Mutating a nanobody against an FMN reductase-like protein

The site on this target, an NADPH-dependent FMN reductase-like domain-containing protein, mixes acidic side chains and lysines with exposed hydrophobic groups. A binder has to cover the nonpolar surface while accommodating charges of both signs. All structures and binding effects here are computed, and only experiments could confirm them.

Target: MLIYIIVGSVREGRTAIKVANWVFDYLKQHHQSSIQVELIDLKEWNLALFAGSHPPATGIYDLPKQQAWADKIAQAHAFILISPEYNHGYSPALKNALDYLGKEWKNKPVAFIGYGSTNGSRSISQIRQVTSSLDMIDPNAVIEIRDIFKRNKEDKFEPNEFEIKALDGMVEKLKKYAIN

Starting nanobody: QVQLVESGGGLVQPGGSLRLSCVASGFTSRTFSVQNMGWFRQAPGKEREGLSRIGNVGIEKTSYSDSVKGRFTISRDNAKNTVYLQMNSLKPEDTAVYYCARLPTFSDWDPRNLYWGQGTQVTVSS

Computed backbone of the complex, before any changes:
Amino acid sequence: MLIYIIVGSVREGRTAIKVANWVFDYLKQHHQSSIQVELIDLKEWNLALFAGSHPPATGIYDLPKQQAWADKIAQAHAFILISPEYNHGYSPALKNALDYLGKEWKNKPVAFIGYGSTNGSRSISQIRQVTSSLDMIDPNAVIEIRDIFKRNKEDKFEPNEFEIKALDGMVEKLKKYAIN
Amino acid sequence: QVQLVESGGGLVQPGGSLRLSCVASGFTSRTFSVQNMGWFRQAPGKEREGLSRIGNVGIEKTSYSDSVKGRFTISRDNAKNTVYLQMNSLKPEDTAVYYCARLPTFSDWDPRNLYWGQGTQVTVSS
């Protein structure tokens, strides 16, 4: 089973990459016998704002990088979406990446990791409306990171015991629905 | 099953050139095109050293270590599932086993996170 960890923030000094590195390193160390993980950095992909002439549901992909993004996403069996809360919402880069495609998301389980002023609760709530519209499977696997600024030391995110236990549970929920 | 096979190594004099190839079997050209690829080397008794990387078709970037910048060029041919390393102005210290690798992300050089080829020997001596 291949899980993509999507880094949903692209700004300079973003905390999302540090959270994603923790998730990637932890899952490689502790779950490598049952899953494969790949980190997907939207900053590296640099997807232009969606301006396609066809709704992505048609499967007609005519934007630069759109077909490459489709080919990448199609390989994953499950997703972990990492996003800060921005203005009660979520990252515009993550919204754009989700909007680029249609069928490649369909029937795949998705989990959410959020942080920010409400521990990311509002951002996750809004992302769930989008993933629901894309026919993704939501097993209710969520991590809302508290006190993000206290955990963001020396270029690393420092998880607590509850977040670690929640990540183990998140993987088990994704595994339940990714292989049917 | 995905396999990475390097070729093009050999013996060359200082100042000479070689072109290494890495063929990735088990991919279609489309699935290969969305892989990040890199070149590494390992001299006897030393750790593997990252040399160069090339992003997938969606990223379209290259990067080089300071030790090879300006002398080595990475490229790819997605129709042939192949990554190349053109090595110019070779020095005796370039003597090593050269490996291609598949990278999870373009920015990750950690050897523990990579998927490795078999290696090809390059020897630079007069």
């Amino acid at each position: 089973m291949l899980i993509y960890i999507i880094v949903g923030s692209v700004r300079e000094g973003r905390t999302a990459i540090k959270v994603a590195n923790w998730v990637f390193d932890y899952l490689k160390q502790h779950h490598q016998s049952s899953i494969q993980v790949e980190l997907i950095d939207l900053k590296e992909w640099n997807l232009a704002l969606f301006a396609g002439s066809h709704p992505p549901a048609t499967g007609i992909y005519d934007l630069p990088k759109q077909q490459a993004w489709a080919d990448k996403i199609a390989q994953a069996h499950a997703f972990i979406l990492i996003s800060p809360e921005y203005n009660h919402g979520y990252s515009p880069a993550l919204k754009n990446a989700l909007d680029y495609l249609g069928k490649e998301w369909k029937n795949k389980p998705v989990a959410f990791i959020g942080y920010g002023s409400t521990n990311g609760s509002r951002s996750i709530s809004q992302i769930r409306q989008v993933t629901s519209s894309l026919d993704m499977i939501d097993p209710n696997a969520v991590i809302e990171i508290r006190d993000i600024f206290k955990r963001n030391k020396e270029d690393k995110f420092e998880p607590n015991e509850f977040e670690i236990k929640a990540l183990d549970g998140m993987v088990e929920k994704l595994k339940k629905y990714a292989i049917n | 099953q995905v396999q990475l096979v390097e070729s093009g190594g050999g013996l060359v004099q200082p100042g000479g050139s070689l072109r290494l190839s890495c063929v990735a079997s088990g991919f279609t050209s489309r699935t290969f095109s969305v892989q990040n690829m890199g070149w590494f080397r390992q001299a006897p008794g030393k750790e593997r050293e990252g040399l160069s990387r090339i992003g997938n078709v969606g990223i379209e970037k290259t990067s080089y270590s300071d030790s090879v910048k300006g002398r080595f060029t990475i490229s790819r041919d997605n129709a042939k599932n192949t990554v190349y390393l053109q090595m110019n102005s070779l020095k005796p210290e370039d003597t090593a086993v050269y490996y291609c690798a598949r990278l999870p992300t373009f920015s990750d050089w950690d050897p523990r996170n990579l998927y490795w080829g078999q290696g090809t020997q390059v020897t630079v001596s007069s």

Numbering is sequential along each chain, not by an antibody scheme. Every mutation is in the nanobody and is made on the baseline, the best design so far.

The first mutant carries R30A and I59V. R30 in CDR1 forms a salt bridge with target D71, and I59 in CDR2 rests against target E44. Swapped into the baseline, the pair is predicted to impair binding. No reliable pose emerges, so contacts cannot explain the loss.

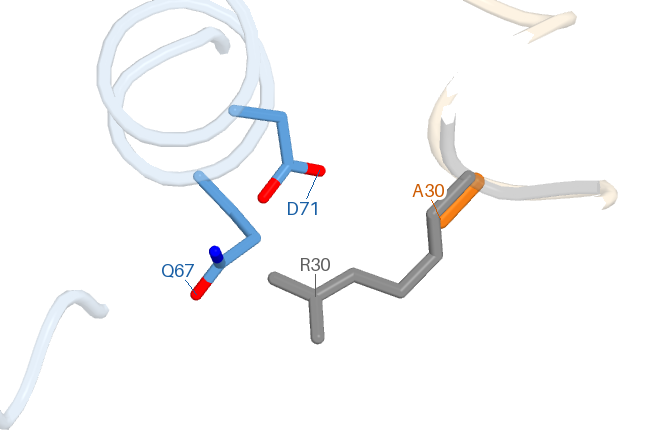
R30A laid onto the earlier pose near target Q67 and D71, with the old side chain gray, the new orange and target residues blue. Only one of the repeated predictions is pictured each time, with dashes for its possible hydrogen bonds; some don't hold up in repeat predictions, and the text doesn't count them.

Next come T31I and G58A. T31 grazes target Q75, and the G58 backbone hydrogen-bonds to target K65. If tested, this mutant should come out far ahead of the baseline. I31 lies against target D71 and Q75, while A58 keeps the hydrogen bond and nestles against target W45 and K65. Either added surface could improve the fit. Both mutations are kept.

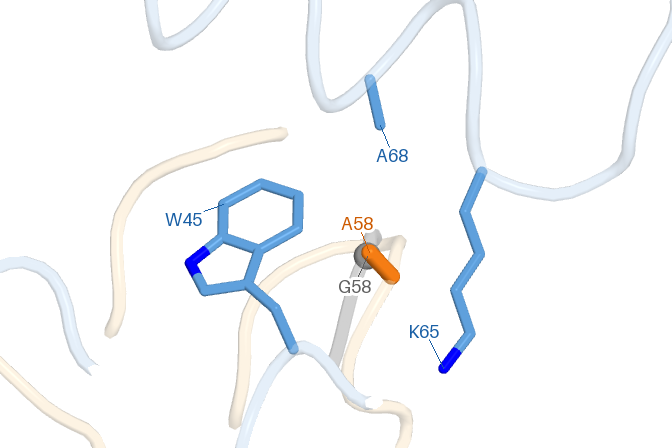
G58A beside target W45, K65 and A68.

N56L and P104V replace residues touching target W45 and F24, respectively. Our model suggests that they hinder recognition. Both contacts persist and V104, in CDR3, also reaches target L39, so the contacts leave the decline unexplained.

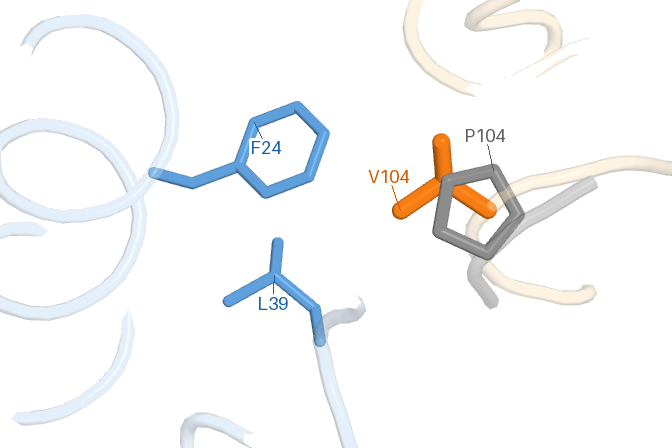
P104V beside target F24 and L39.

A58M and R102N alter the alanine against target W45 and K65 and an arginine paired with target E38. Together they are predicted to impair binding severely. M58 also reaches target A68, while N102 loses the salt bridge. Crowding at 58, the missing charge or both may be responsible.

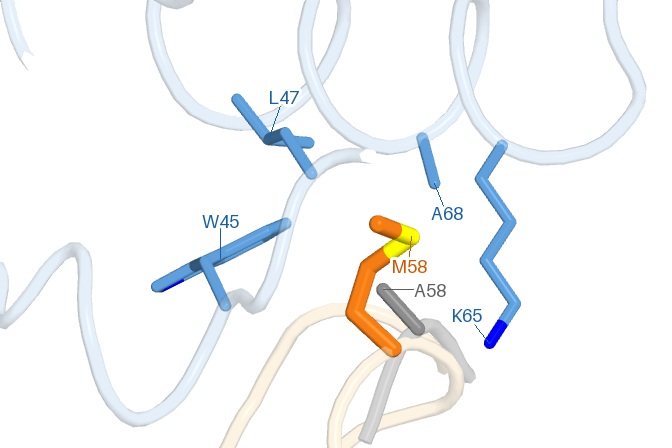
A58M among target W45, L47, K65 and A68.

F106S and S107E change two residues that hydrogen-bond to target E44. This mutant should test about level with the baseline. S106 bonds to E44, but E107 sits near the like charges of target D41 and E44. New contacts, including a backbone bond between binder P104 and target L39, may offset the repulsion.

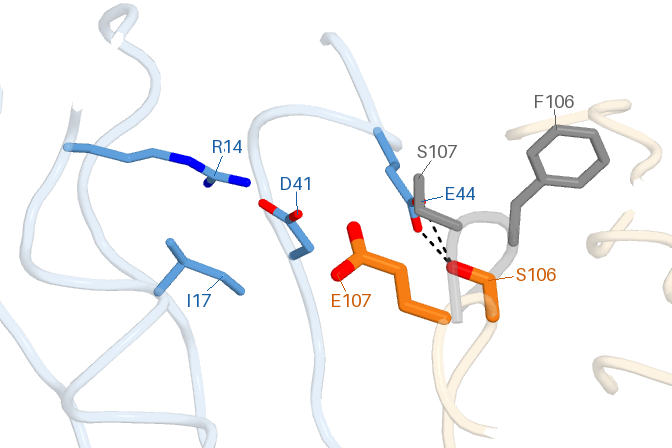
F106S and S107E with target R14, I17, D41 and E44.

In the T105N and N113L mutant, the outgoing threonine touches target L39, and the outgoing asparagine contacts target F24 and K28. The model suggests essentially unchanged recognition. N105 hydrogen-bonds to the target backbone at L39 and D41, while L113 keeps F24 but loses a backbone bond to K28, plausibly an even trade. Neither is kept.

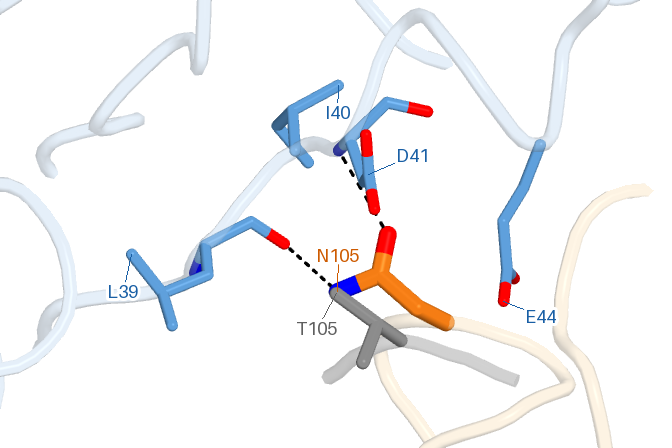
T105N beside target L39, I40, D41 and E44.

A58R changes the alanine next to target W45 and K65, and Y115L removes a hydrogen bond to the backbone of target V37. The substitutions sharply weaken predicted binding. The mutant cannot be placed with confidence, so crowding by arginine is only a guess.

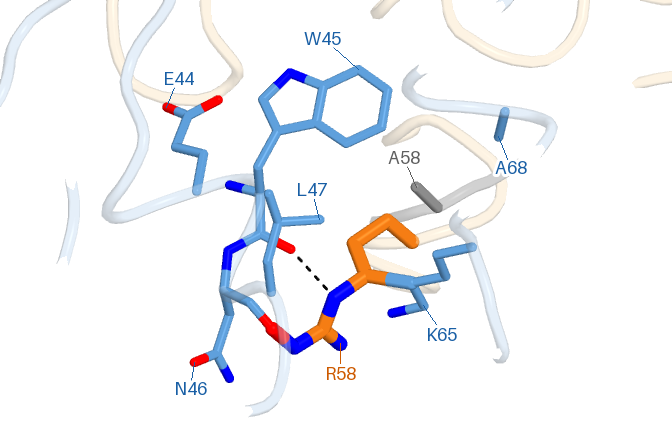
A58R with nearby target residues, including W45, K65 and A68.

Q35E and P104N follow. Q35 hydrogen-bonds to target Q75, and P104 leans on target F24. In a test, this mutant should outperform the baseline. E35 forms a salt bridge with target K72, though close to acidic target E38. N104 retains F24 and hydrogen-bonds to the backbone of target L39, while binder R30 switches from target D71 to E38. The new polar pairings probably help, and both mutations join the baseline.

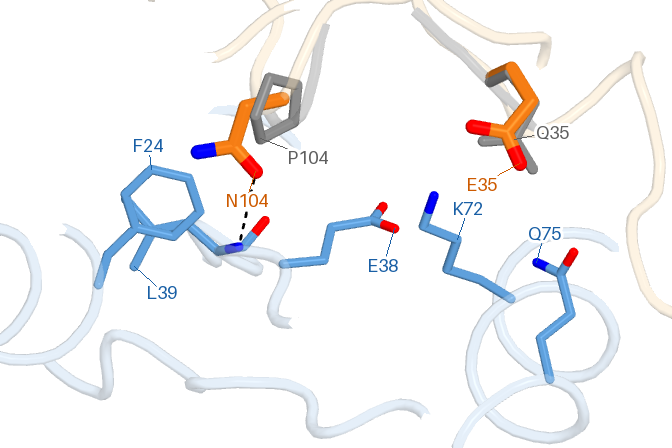
P104N and Q35E with target F24, E38, L39, K72 and Q75.

S33R and D110G replace residues with no lasting target contact. Our model suggests that they enhance recognition. R33 pairs with target D71, the pose shifts, and binder R30 returns to D71. The added salt bridge is a likely contributor, although G110, still out of contact, could act through loop flexibility or the removed charge. Both are carried forward.

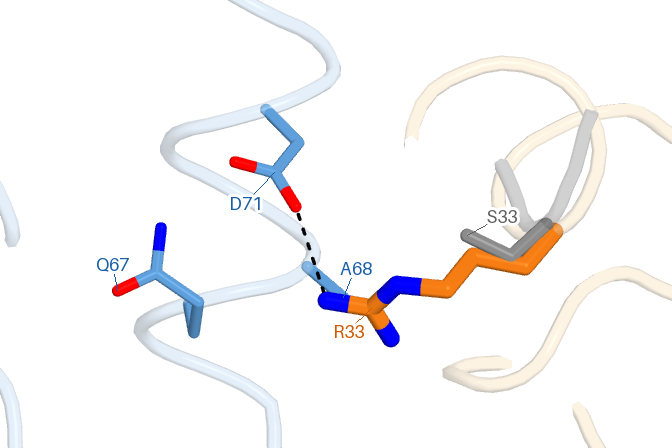
S33R beside target Q67, A68 and D71.

N56L now accompanies N104V. N56 touches target W45, while N104 contacts target F24 and L39. Placed in the baseline, these mutations are expected to impair binding greatly. L56 stays on W45, but V104 keeps only F24. Valine's side chain cannot hydrogen-bond to the L39 backbone, which may matter, though N56L could share the blame.

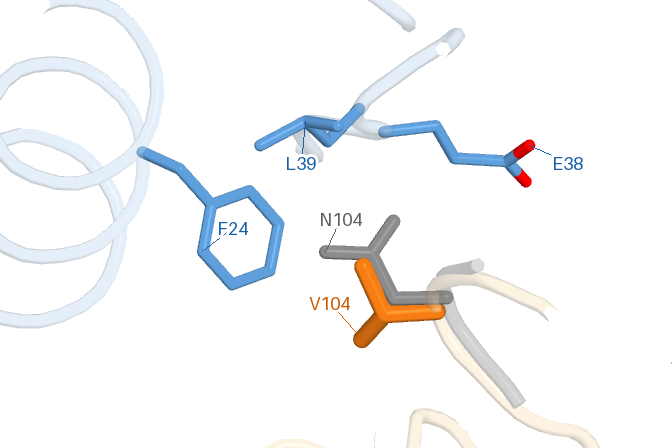
N104V beside target F24, E38 and L39.

R30G and R112T remove arginines paired with target D71 and D25, respectively; R112 also lies along target N21 and F24. If tested, the mutant should fall far behind the baseline. Both replacements only brush the target, suggesting that lost reach and charge are costly at one or both positions.

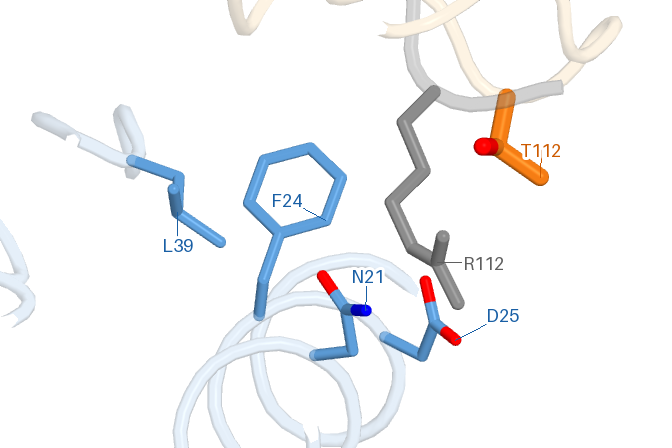
R112T with target N21, F24, D25 and L39.

E35Y and N104K replace the partners of target K72 and of the target L39 backbone. The model points to poorer recognition. Y35 hydrogen-bonds to target E38 and Q75, and K104 to target N21. These bonds apparently do not repay the lost salt bridge and backbone bond, or binder R112's withdrawal from target N21 and F24.

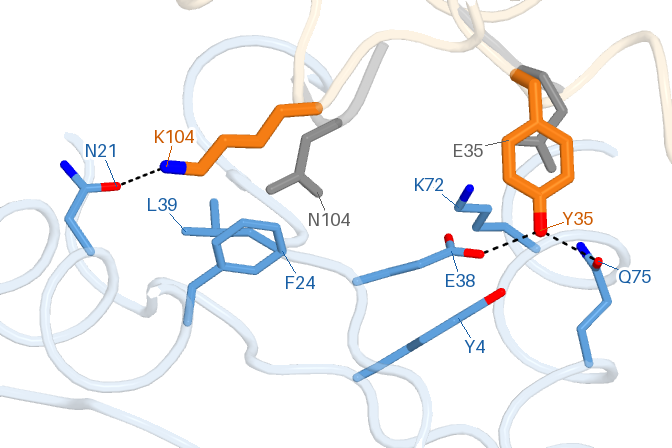
E35Y and N104K with target residues including N21, F24, E38 and Q75.

R33D reverses the charge facing target D71, and L114T shortens a side chain resting on target F24 and E38. The pair lowers predicted binding. Neither new residue holds a contact, and binder N104 lets go of target L39, so the damage may extend beyond the mutated positions.

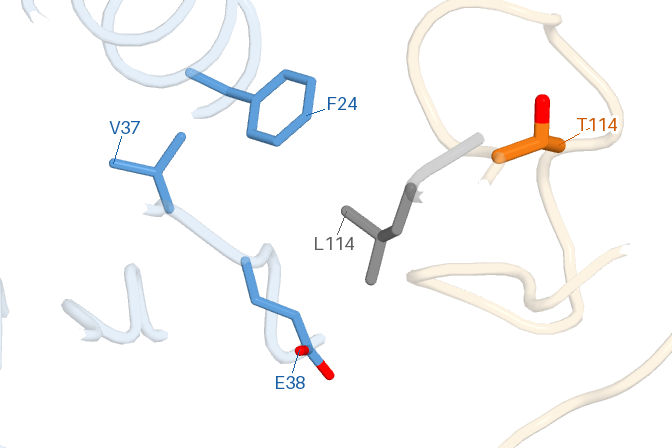
L114T beside target F24, V37 and E38.

R102S and R112G take away the arginines bridging to target E38 and D25. This mutant should trail the baseline in a test. S102 makes no stable contact, and G112 merely skims target F24 and K28. Lost charge pairing and packing are the likely cost.

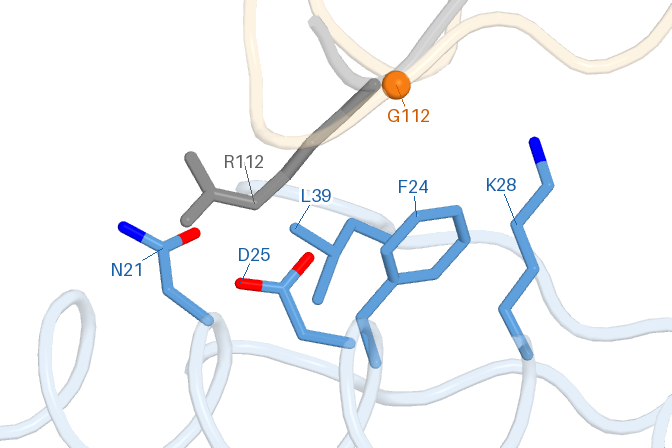
R112G with target N21, F24, D25, K28 and L39.

F106H comes with R112Y. The F106 backbone bonds to target E44, and R112 spans target N21, F24 and D25. Our model suggests much poorer recognition. H106 scarcely meets E44, and Y112 has only a backbone bond to target K28. Bulk alone seems not to replace arginine, though either mutation could be responsible.

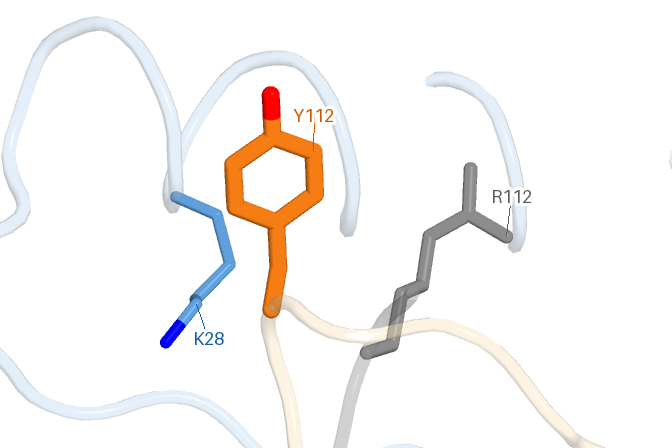
R112Y near target K28, with the old binder laid onto the new pose.

R30E and R102Q replace the arginines paired with target D71 and E38. Swapped in, they leave predicted binding about the same. Both salt bridges vanish, while binder Y115 gains a hydrogen bond to target Q36. That bond, and relief of repulsion between R102 and target K72, may compensate. The baseline stays.

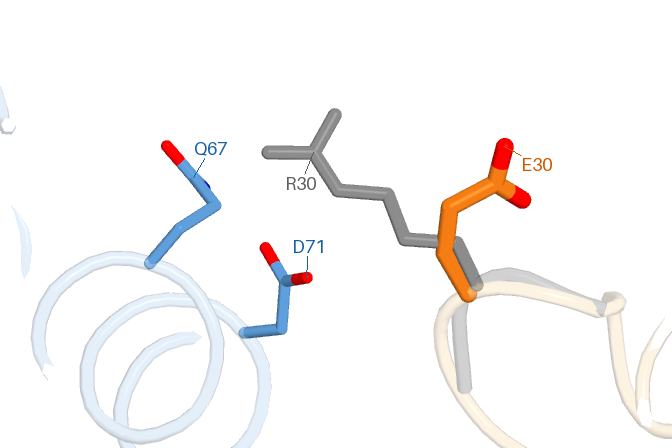
R30E beside target Q67 and D71.

E35Q and D108S neutralize the partner of target K72 and a residue that hardly reaches target N21. If tested, the mutant should roughly match the baseline. Q35 hydrogen-bonds to K72, and S108 makes no lasting contact. Charge at 35 appears dispensable, hinting that P104N mattered more than Q35E earlier. Neither mutation is adopted.

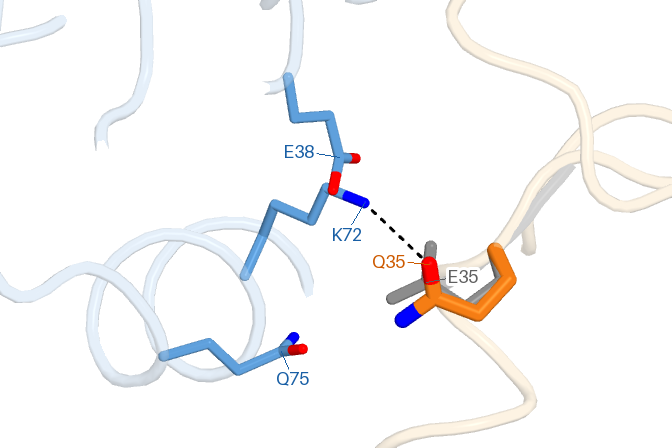
E35Q beside target E38, K72 and Q75.

The best design carries T31I, S33R, Q35E, G58A, P104N and D110G. It is predicted to bind far better than the start, with a confidently modelled interface.

Final nanobody: QVQLVESGGGLVQPGGSLRLSCVASGFTSRIFRVENMGWFRQAPGKEREGLSRIGNVAIEKTSYSDSVKGRFTISRDNAKNTVYLQMNSLKPEDTAVYYCARLNTFSDWGPRNLYWGQGTQVTVSS

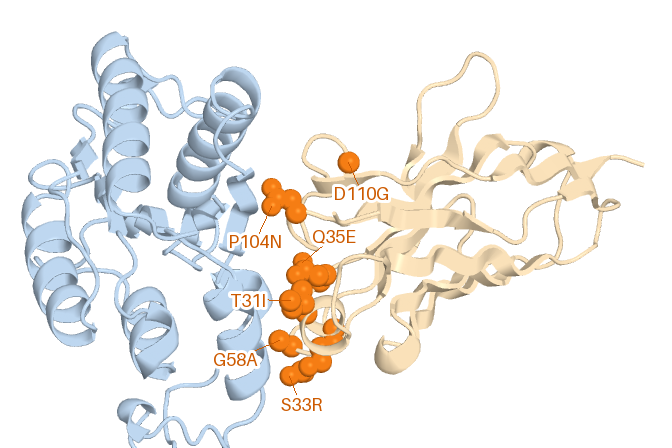
The final complex, with the target pale blue, the binder pale orange and side chains that differ from the start as orange spheres.

Because mutations come in pairs, preferences at single positions are inferences. In CDR1 and CDR2, the predictions favor isoleucine at 31 against target Q75, arginine at 33 facing target D71, glutamate or glutamine at 35 for target K72, and a small alanine at 58 against target W45 and K65. In CDR3, they favor asparagine at 104 to bond with the target L39 backbone, leucine at 114 on target F24, and arginine at 112 to cover F24 and pair with target D25.

The salt bridges from binder 30 and 102 appear replaceable, so a visible contact is not necessarily a needed one. The predictions disfavor mutants with long side chains at 58, leucine at 56, valine or lysine at 104, an acid at 33 alongside a shortened 114, or any tested replacement of arginine at 112.